# Reshaping a nanobody against a bacterial cofactor-synthesis protein, one replacement at a time

The target was molybdopterin-guanine dinucleotide biosynthesis protein A from bacteria, possibly just one domain of it. The binder was a nanobody of 125 residues. All structures and all verdicts on binding here are computer predictions, not measurements.

Target sequence: MDRDVVDVTRTGEYRLRLKFQDGTVGELDFAGFLSFSGVFAPLKDPAEFAKVRVDPELGTVVWPNGADLDPYVLYSRVTGAPLPGQA

Starting nanobody: QVQLQESGGGTVQPGGSLKLSCSAAPEPGFIVGAVGWFRQAPGQEREFVAGIRVFSGKTYYADSVKGRFTISRDNAMNAVYLQMNSVKAEDTAVYYCAARDAIGGFSDIRYLDYWGQGTQVTVSS

Structure prediction before any mutation:
């Protein structure tokens, strides 16, 4: 029941298109989603945000400073599906 | 602010077993996304022991505890456990649970923002 991200494409300043292993595709605007605090603070610079890649071992997007996002949260945002254990 | 509470610490003989629990009190707007166990022996820096990403169930272990400790969660994702088997004198430490918000962003499982107060585990021969 993995929600692995298998591909990422930048489609705007803070916008990413994500493809999941089940074939689901969606776009998210991370400017409204991330607080850009903690390990995400450097990513407020669009040039740093653009360095995103998929890490196949983590099954999600990562940035060079080690920041990553939970693929279940990403999938929930793309599809509207609730997180596991939420009704 | 999330409130974390550890339990289950105590004294155990070498080769024995002990189960630690970590629970989070409900907080508005906070959904636990990752939980980790860390430990600190006297005179040592706090070190990572084990971690779990709550929704995927993916687990991570320090090499020193692989095969001996198991991290798990309950079905409701309200509590996380550390099952410690085949314990050694070197496992003596204060054990801390720590957590991170599912929504606020993640780093490496070893960087968590909210910490409990700790529970003592003593392995005595």
């Amino acid at each position: 029941m993995d929600r692995d991200v298998v591909d990422v494409t930048r489609t705007g300043e803070y916008r990413l298109r994500l493809k999941f292993q089940d074939g689901t595709v969606g776009e998210l605007d991370f400017a409204g989603f991330l607080s850009f605090s903690g390990v995400f603070a450097p990513l407020k610079d669009p040039a740093e945000f653009a360095k995103v890649r998929v890490d196949p071992e983590l099954g999600t997007v990562v940035w060079p400073n080690g920041a990553d996002l939970d693929p279940y949260v990403l999938y929930s945002r793309v599809t509207g599906a609730p997180l596991p254990g939420q009704a | 602010q999330v409130q974390l509470q550890e339990s289950g610490g105590g004294t155990v003989q070498p080769g024995g077993s002990l189960k630690l629990s970590c629970s989070a009190a409900p907080e508005p707007g906070f959904i636990v996304g990752a939980v980790g166990w860390f430990r600190q022996a006297p005179g040592q820096e706090r070190e990572f022991v084990a971690g779990i990403r709550v929704f995927s169930g993916k687990t991570y272990y320090a090499d020193s505890v692989k095969g001996r400790f198991t991290i798990s969660r309950d079905n409701a994702m309200n509590a996380v456990y550390l099952q410690m088997n085949s314990v050694k004198a070197e496992d003596t430490a204060v054990y801390y649970c720590a957590a991170r918000d599912a929504i606020g962003g993640f780093s490496d499982i070893r960087y968590l923002d909210y910490w409990g107060q700790g529970t003592q585990v003593t392995v005595s021969s």

Residues are numbered sequentially along each chain, not by an antibody scheme.

## The site and the starting interface

The target's site combines a strand (G66 to L69), a short helical stretch (P71 to V73) and several loops. It has acidic residues, D4, D68 and D70, beside greasy ones such as F33, V39, F40, L83 and P84.

In the starting model, CDR2 of the nanobody did much of the work. Its R53 formed a salt bridge with the target's D68, and its F55 lay against the target's Y72, L83 and P84. S56 also touched Y72, and the K58 side chain hydrogen-bonded to the backbone of the target's E57. From CDR3, F106 rested on the target's D70 and S107 on V39.

Each design below was built on the best one so far, called the template, and compared with it.

## Y60L

This design replaced Y60, at the far end of CDR2, with leucine. It ranked level with the template, which was kept. Y60 had only grazed the target's L58, and L60 made no lasting contact. The modelled pose also shifted, but the loss of such a marginal contact probably mattered little.

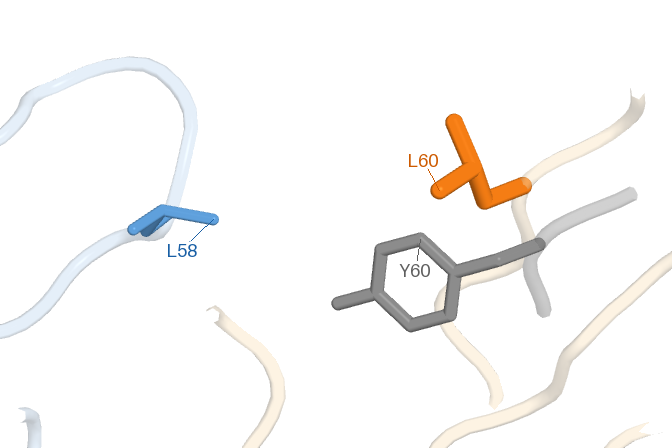
Close-up of Y60L, with the old side chain in gray, the new one in orange and the target's L58 in blue. Only one of the repeated predictions is pictured each time, with dashes for its possible hydrogen bonds; the text goes by what most predictions agree on, which may be fewer bonds.

## K58R

In the next design, arginine took the place of K58 in CDR2. Its predicted affinity was about the same, so the template stayed. K58 had hydrogen-bonded to the backbone of the target's E57. R58 instead bonded to the backbone of L58 and formed a salt bridge with the target's D4. Both side chains are positively charged, and one set of polar contacts may simply have been traded for another.

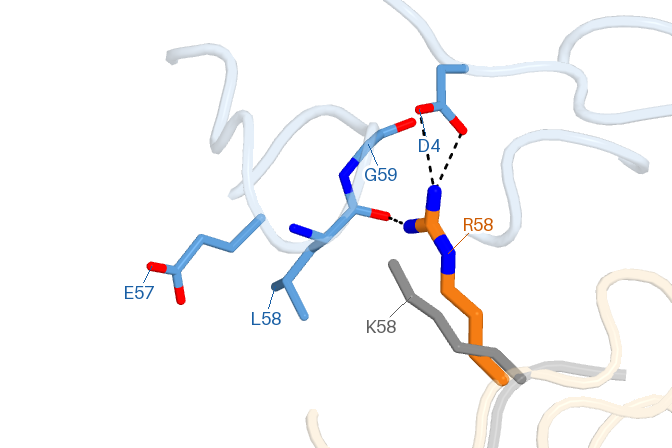
Close-up of K58R beside the target's D4, E57, L58 and G59.

## F106T

Here the replacement was in CDR3, where F106 became threonine. The design performed on a par with the template in silico and was not carried forward. F106 had rested on the target's D70, while T106 only skimmed V39, G66, A67 and D68. Losing a large aromatic ring without a predicted penalty suggests that this contact contributed little.

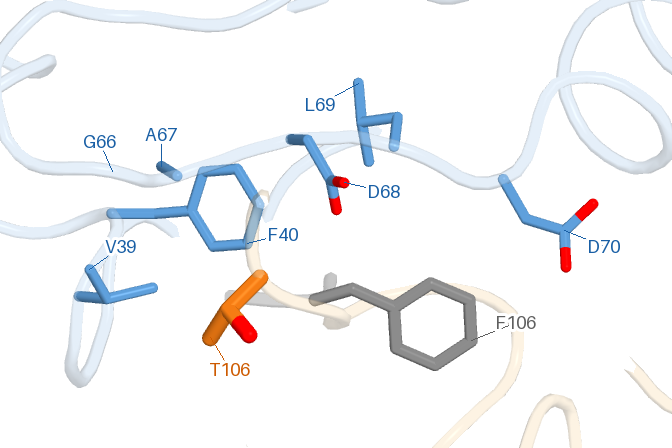
Close-up of F106T near the target's V39, G66, A67, D68 and D70.

## G33K

This design put lysine at G33 in CDR1. It ranked lower than the template, which remained in place. G33 had come only marginally near the target's D70. An acidic neighbor might seem to invite a lysine, but the model gave no reliable placement for K33, so no new contact can be claimed. One possible reason is that a long side chain was hard to fit where glycine had none.

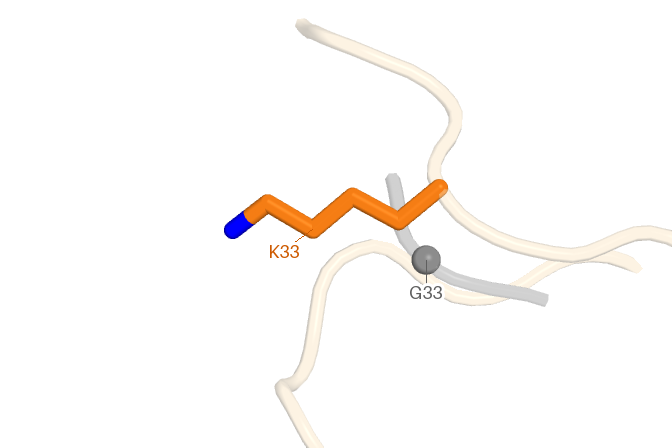
Close-up of G33K, with no target residue near enough to be drawn.

## F55G

F55, in the middle of CDR2, was replaced by glycine. The design was predicted to bind worse, and the template was retained. F55 had been lying against the target's Y72, L83 and P84. Glycine has no side chain to cover that greasy patch, which probably explains the drop, although the variant's own pose was too uncertain to read.

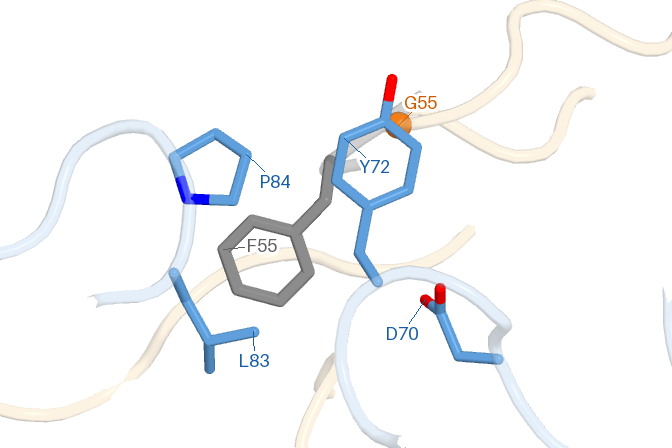
Close-up of F55G near the target's D70, Y72, L83 and P84.

## F55I

At the same position, isoleucine was tried in place of phenylalanine. This design also underperformed the template in silico, and was set aside. Isoleucine is greasy but not aromatic, so hydrophobicity alone did not seem to replace the ring against the target's Y72, L83 and P84. The pose of I55 was not dependable enough to show what it touched.

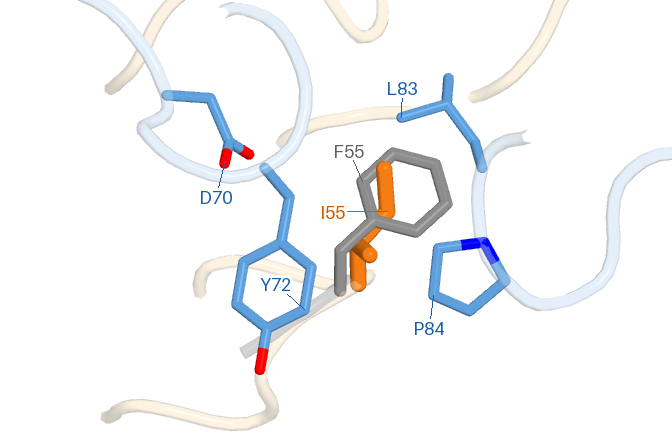
Close-up of F55I near the target's D70, Y72, L83 and P84.

## A102F

This design enlarged A102 in CDR3 to phenylalanine. Its ranking barely moved, and the template was unchanged. A102 had made only glancing contact with the target's V73. The new ring had no trustworthy position in the model, so the contacts do not show whether it found a partner.

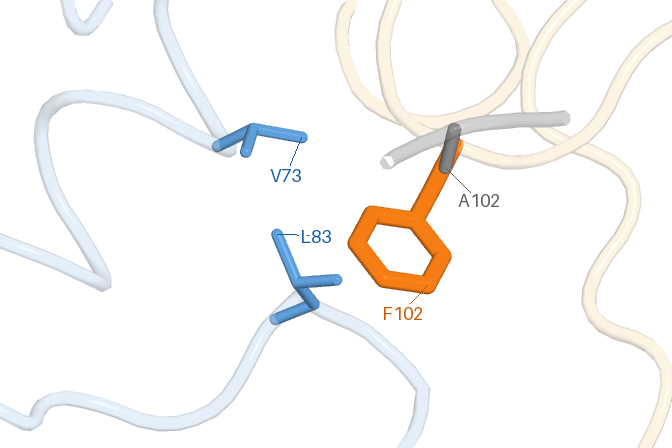
Close-up of A102F near the target's V73 and L83.

## F55V

Valine was the next replacement for F55. The design was expected to have reduced affinity, and the template held. Like isoleucine, valine is greasy but smaller than phenylalanine and lacks its ring, so it probably covered the target's Y72, L83 and P84 less well. Again, the model did not settle on a clear pose.

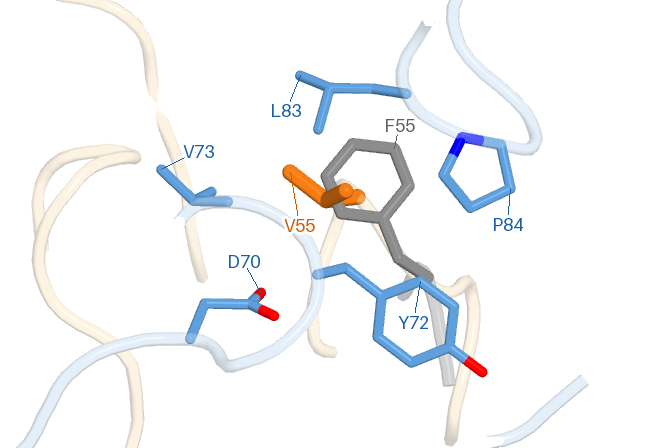
Close-up of F55V near the target's D70, Y72, V73, L83 and P84.

## G104W

Here G104 in CDR3 became tryptophan, the largest side chain available. The design ranked about even with the template and was not adopted. G104 had sat at the fringe of the target's S35 and F40. No confident placement emerged for W104, so its neutral result remains unexplained by contacts.

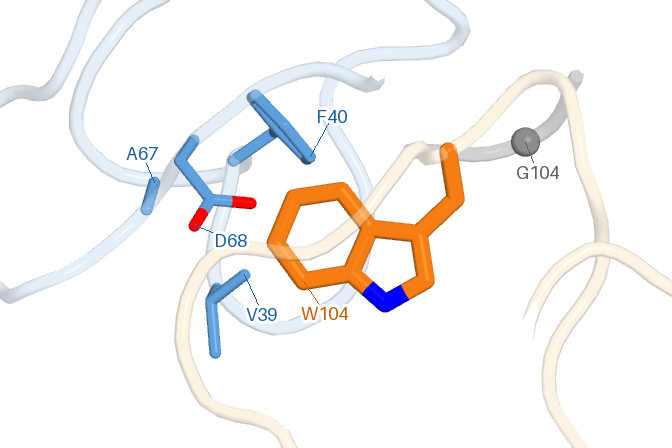
Close-up of G104W, laid onto the earlier design's pose, near the target's V39, F40, A67 and D68.

## S56R

This design replaced S56 in CDR2 with arginine. It was predicted to bind far better than the template and took its place, so the designs that follow carry R56.

S56 had touched only the target's Y72. R56 kept that contact, added L58, formed a salt bridge with D4, and hydrogen-bonded through its side chain to the backbone of E57 and L58. K58 lost its own bond to the E57 backbone. The likely reason for the gain is that a long, positively charged side chain could meet an acidic residue and nearby backbone together.

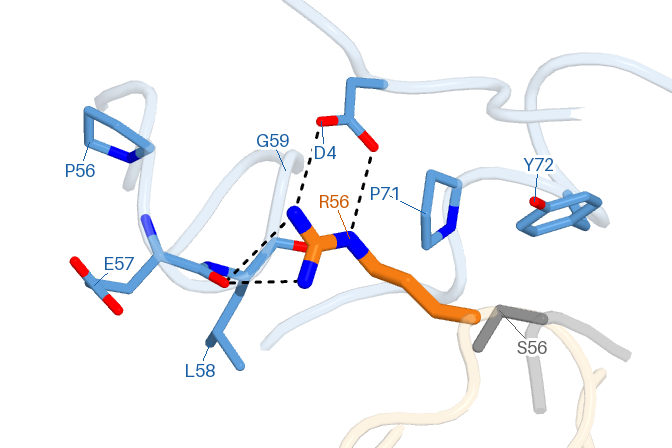
Close-up of S56R among the target's D4, E57, L58 and Y72.

## F55Y

On the new template, F55 was changed to tyrosine. The design ranked far lower, and the R56 template was kept. Y55 still lay against the target's Y72, L83 and P84, but R56 lost its contact with Y72 and K58 its contact with L58. Tyrosine keeps the ring and adds a polar hydroxyl, which may suit this greasy patch poorly.

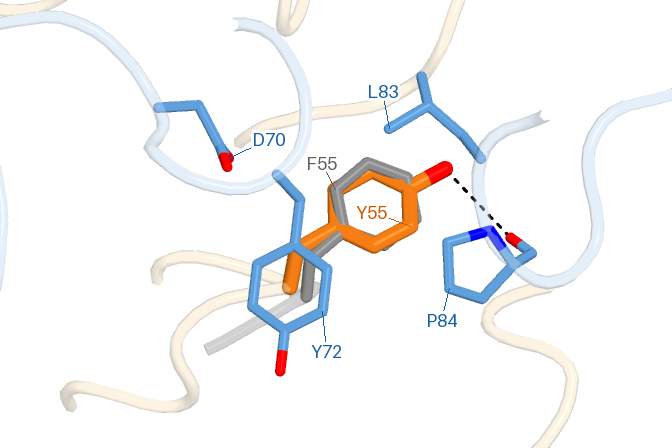
Close-up of F55Y near the target's D70, Y72, L83 and P84.

## R56Y

This design exchanged R56 for tyrosine. Predicted affinity fell by a large margin, and R56 stayed in the template. Tyrosine has no positive charge with which to pair with the target's D4, a plausible cause of the fall. Its pose was uncertain, so whether it kept any contact with L58 or Y72 is unknown.

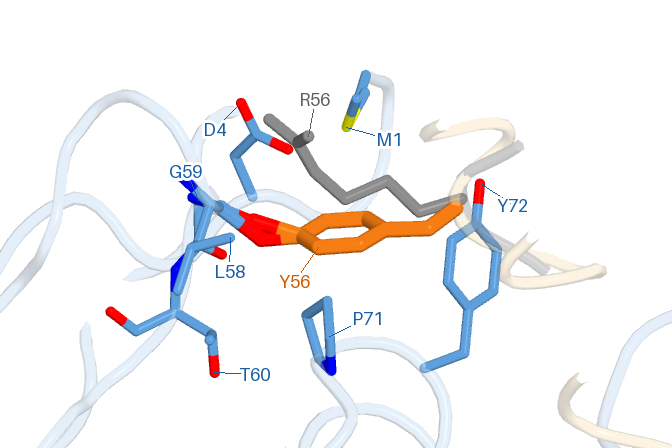
Close-up of R56Y near the target's D4, L58, P71 and Y72.

## R53W

Tryptophan replaced R53 in CDR2. The design underperformed in silico, leaving the template as it was. R53 had formed a salt bridge with the target's D68, and W53 made no steady contact. The pose moved: the nanobody's R100 now paired with D68, and I103 reached F33 and D70, but R56 lost D4, E57 and L58. An uncharged ring cannot replace arginine's salt bridge, and the CDR3 gains evidently did not make up for the losses.

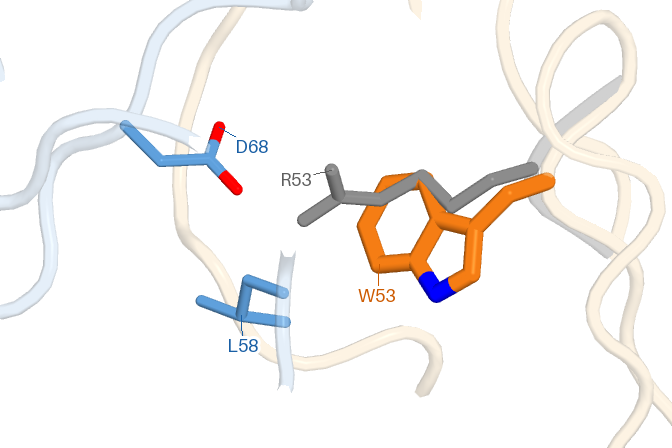
Close-up of R53W near the target's L58 and D68.

## F55N

Asparagine was placed at F55. This design was predicted to bind far worse, and F55 was retained. A small polar side chain is a poor match for the greasy surface of the target's L83 and P84, which probably accounts for the result. The model offered no firm view of the new contacts.

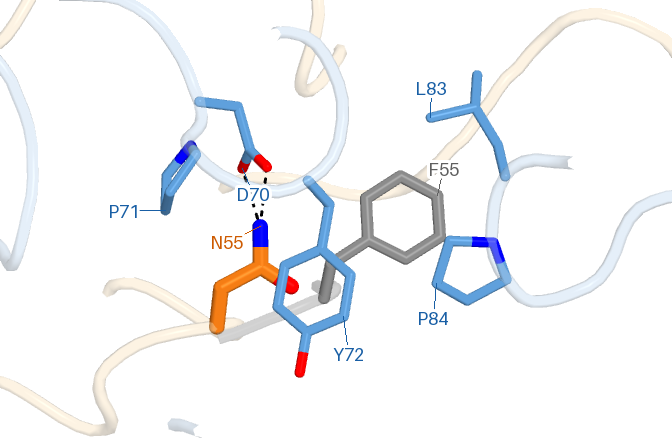
Close-up of F55N near the target's D70, P71, Y72, L83 and P84.

## F55S

Serine came next at the same position. It too brought a large predicted loss, and the template did not change. Serine is both smaller and more polar than phenylalanine, so it likely left the target's Y72, L83 and P84 poorly covered, though its pose could not be read with confidence.

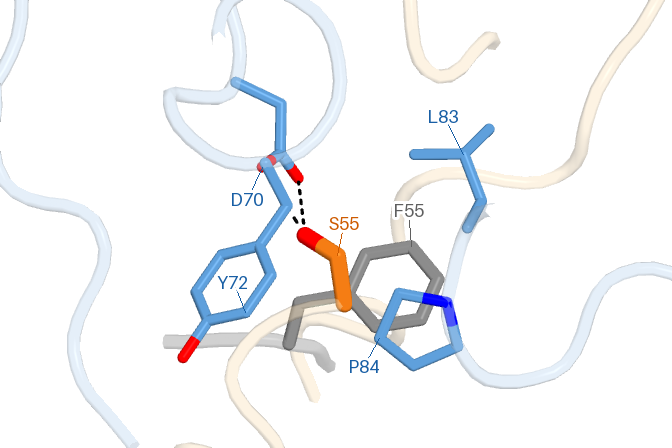
Close-up of F55S near the target's D70, Y72, L83 and P84.

## F55Q

This design put glutamine at F55. It ranked lower than the template and was not carried forward. Q55 touched the target's D70 and Y72 but no longer L83 or P84. In CDR3, R100 gained a salt bridge with D68, and the backbones of I103 and G105 bonded to those of D70 and D68, while F106 lost its contacts with both. Glutamine's polar side chain probably could not replace the greasy contact.

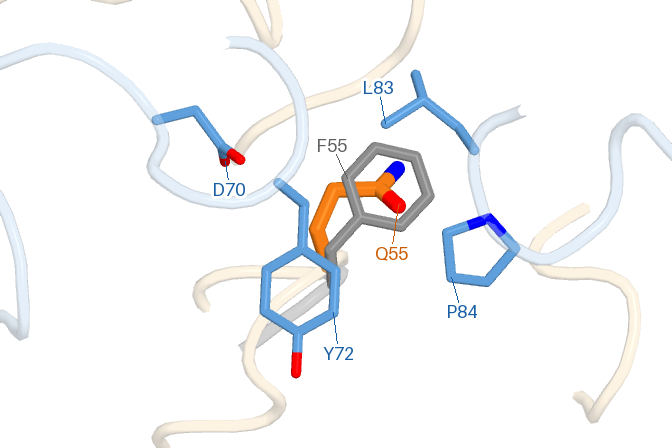
Close-up of F55Q near the target's D70, Y72, L83 and P84.

## F55V, on the R56 template

Valine was tried again at F55, now alongside R56. The design was predicted to bind far worse, and the template stood. As before, valine offered no ring for the target's Y72, L83 and P84, and its placement was unclear. Having R56 nearby did not rescue it.

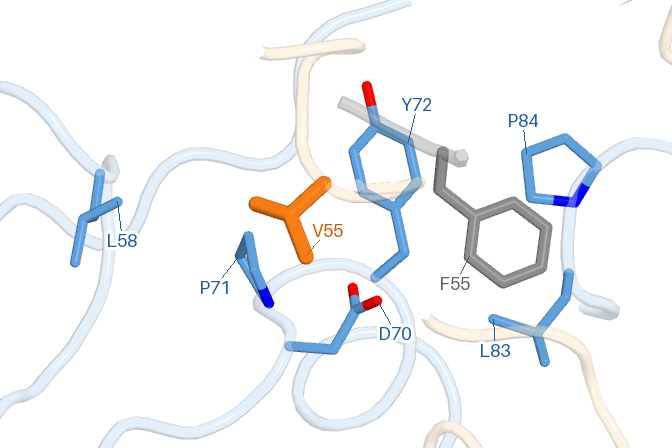
Close-up of F55V, laid onto the earlier design's pose, near the target's L58, Y72, L83 and P84.

## G105V

In CDR3, G105 became valine. Expected affinity dropped sharply, and the glycine was kept. G105 had passed close to the target's F40, D68 and L69 without firm side-chain contact. Valine's added bulk may not have fitted there, but the uncertain pose cannot confirm it.

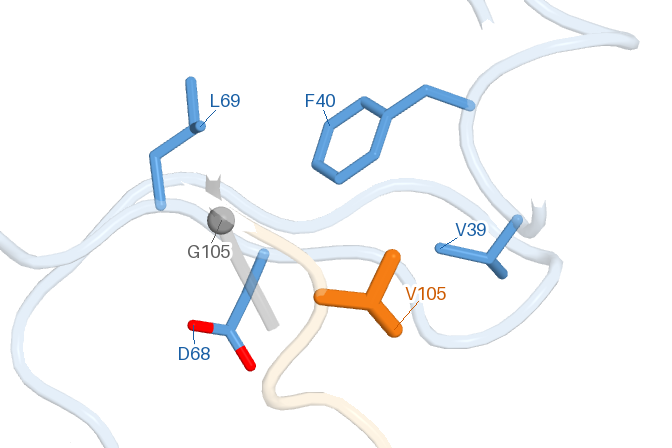
Close-up of G105V, laid onto the earlier design's pose, near the target's V39, F40, D68 and L69.

## Y111K

This design replaced Y111, near the end of CDR3, with lysine. It outperformed the template in silico and became the new one, carrying both R56 and K111.

Neither Y111 nor K111 held a steady contact with the target. Elsewhere, R100 gained a salt bridge with D68, and I103 gained F33 and a backbone bond to D70. I31 lost L83, K58 lost L58, and F106 lost its backbone bond to D68. The same R100 and I103 gains appeared in the weaker-ranked R53W design, so they cannot explain the improvement alone.

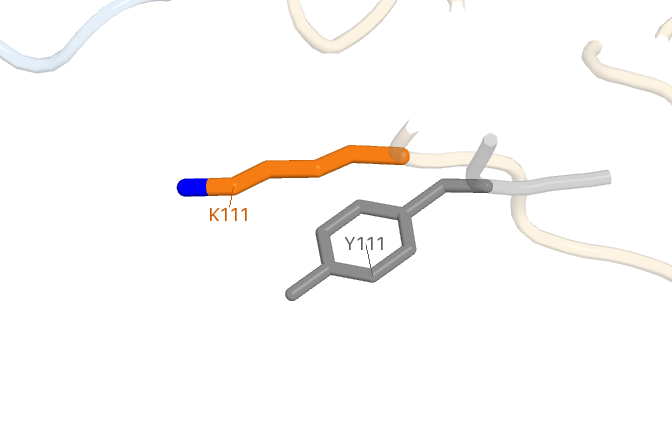
Close-up of Y111K, with no target residue near enough to be drawn.

## The best design

The best design was the last one, S56R/Y111K, predicted to bind far better than the starting nanobody.

Final nanobody: QVQLQESGGGTVQPGGSLKLSCSAAPEPGFIVGAVGWFRQAPGQEREFVAGIRVFRGKTYYADSVKGRFTISRDNAMNAVYLQMNSVKAEDTAVYYCAARDAIGGFSDIRKLDYWGQGTQVTVSS

Its modelled interface was confident. R53 and R100 both paired with the target's D68, F55 covered Y72, L83 and P84, and R56 held D4, E57, L58 and Y72. I103 lay against F33 and L34, and F106 against V39. The backbones of I103, G105 and S107 bonded to those of D70, D68 and G66.

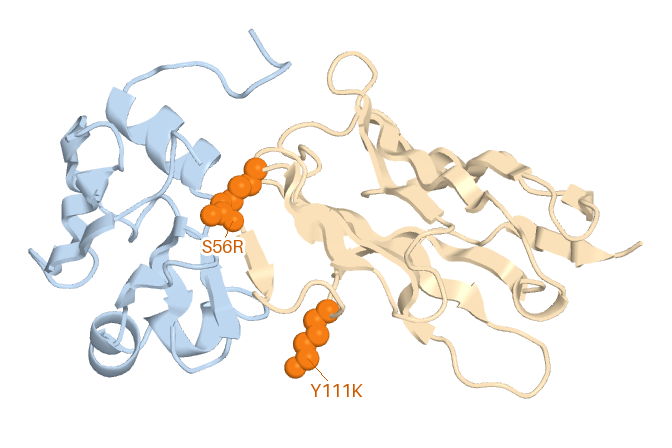
The whole final complex, with the target in pale blue, the binder in pale orange and the side chains changed from the start as orange spheres.

## What this target wants from a binder

The predictions favor phenylalanine at position 55, facing the target's Y72, L83 and P84. Smaller greasy residues, polar ones and even tyrosine all ranked lower, so both the ring and its lack of a polar group seem to matter.

At position 56 they favor arginine, which reaches D4 and the backbone of E57 and L58. Serine and tyrosine both ranked far lower. Reaching D4 is not enough by itself, since K58R did so without a predicted gain.

Arginine is also favored at 53, opposite D68, though only tryptophan was tested there and the whole pose moved with it. In CDR3, glycine at 105 is best left small, judging by valine alone, and lysine at G33 in CDR1 is best avoided. Positions 58, 60, 102, 104 and 106 each tolerated the one replacement tried. Lysine at 111 is favored too, but for reasons the contacts do not reveal.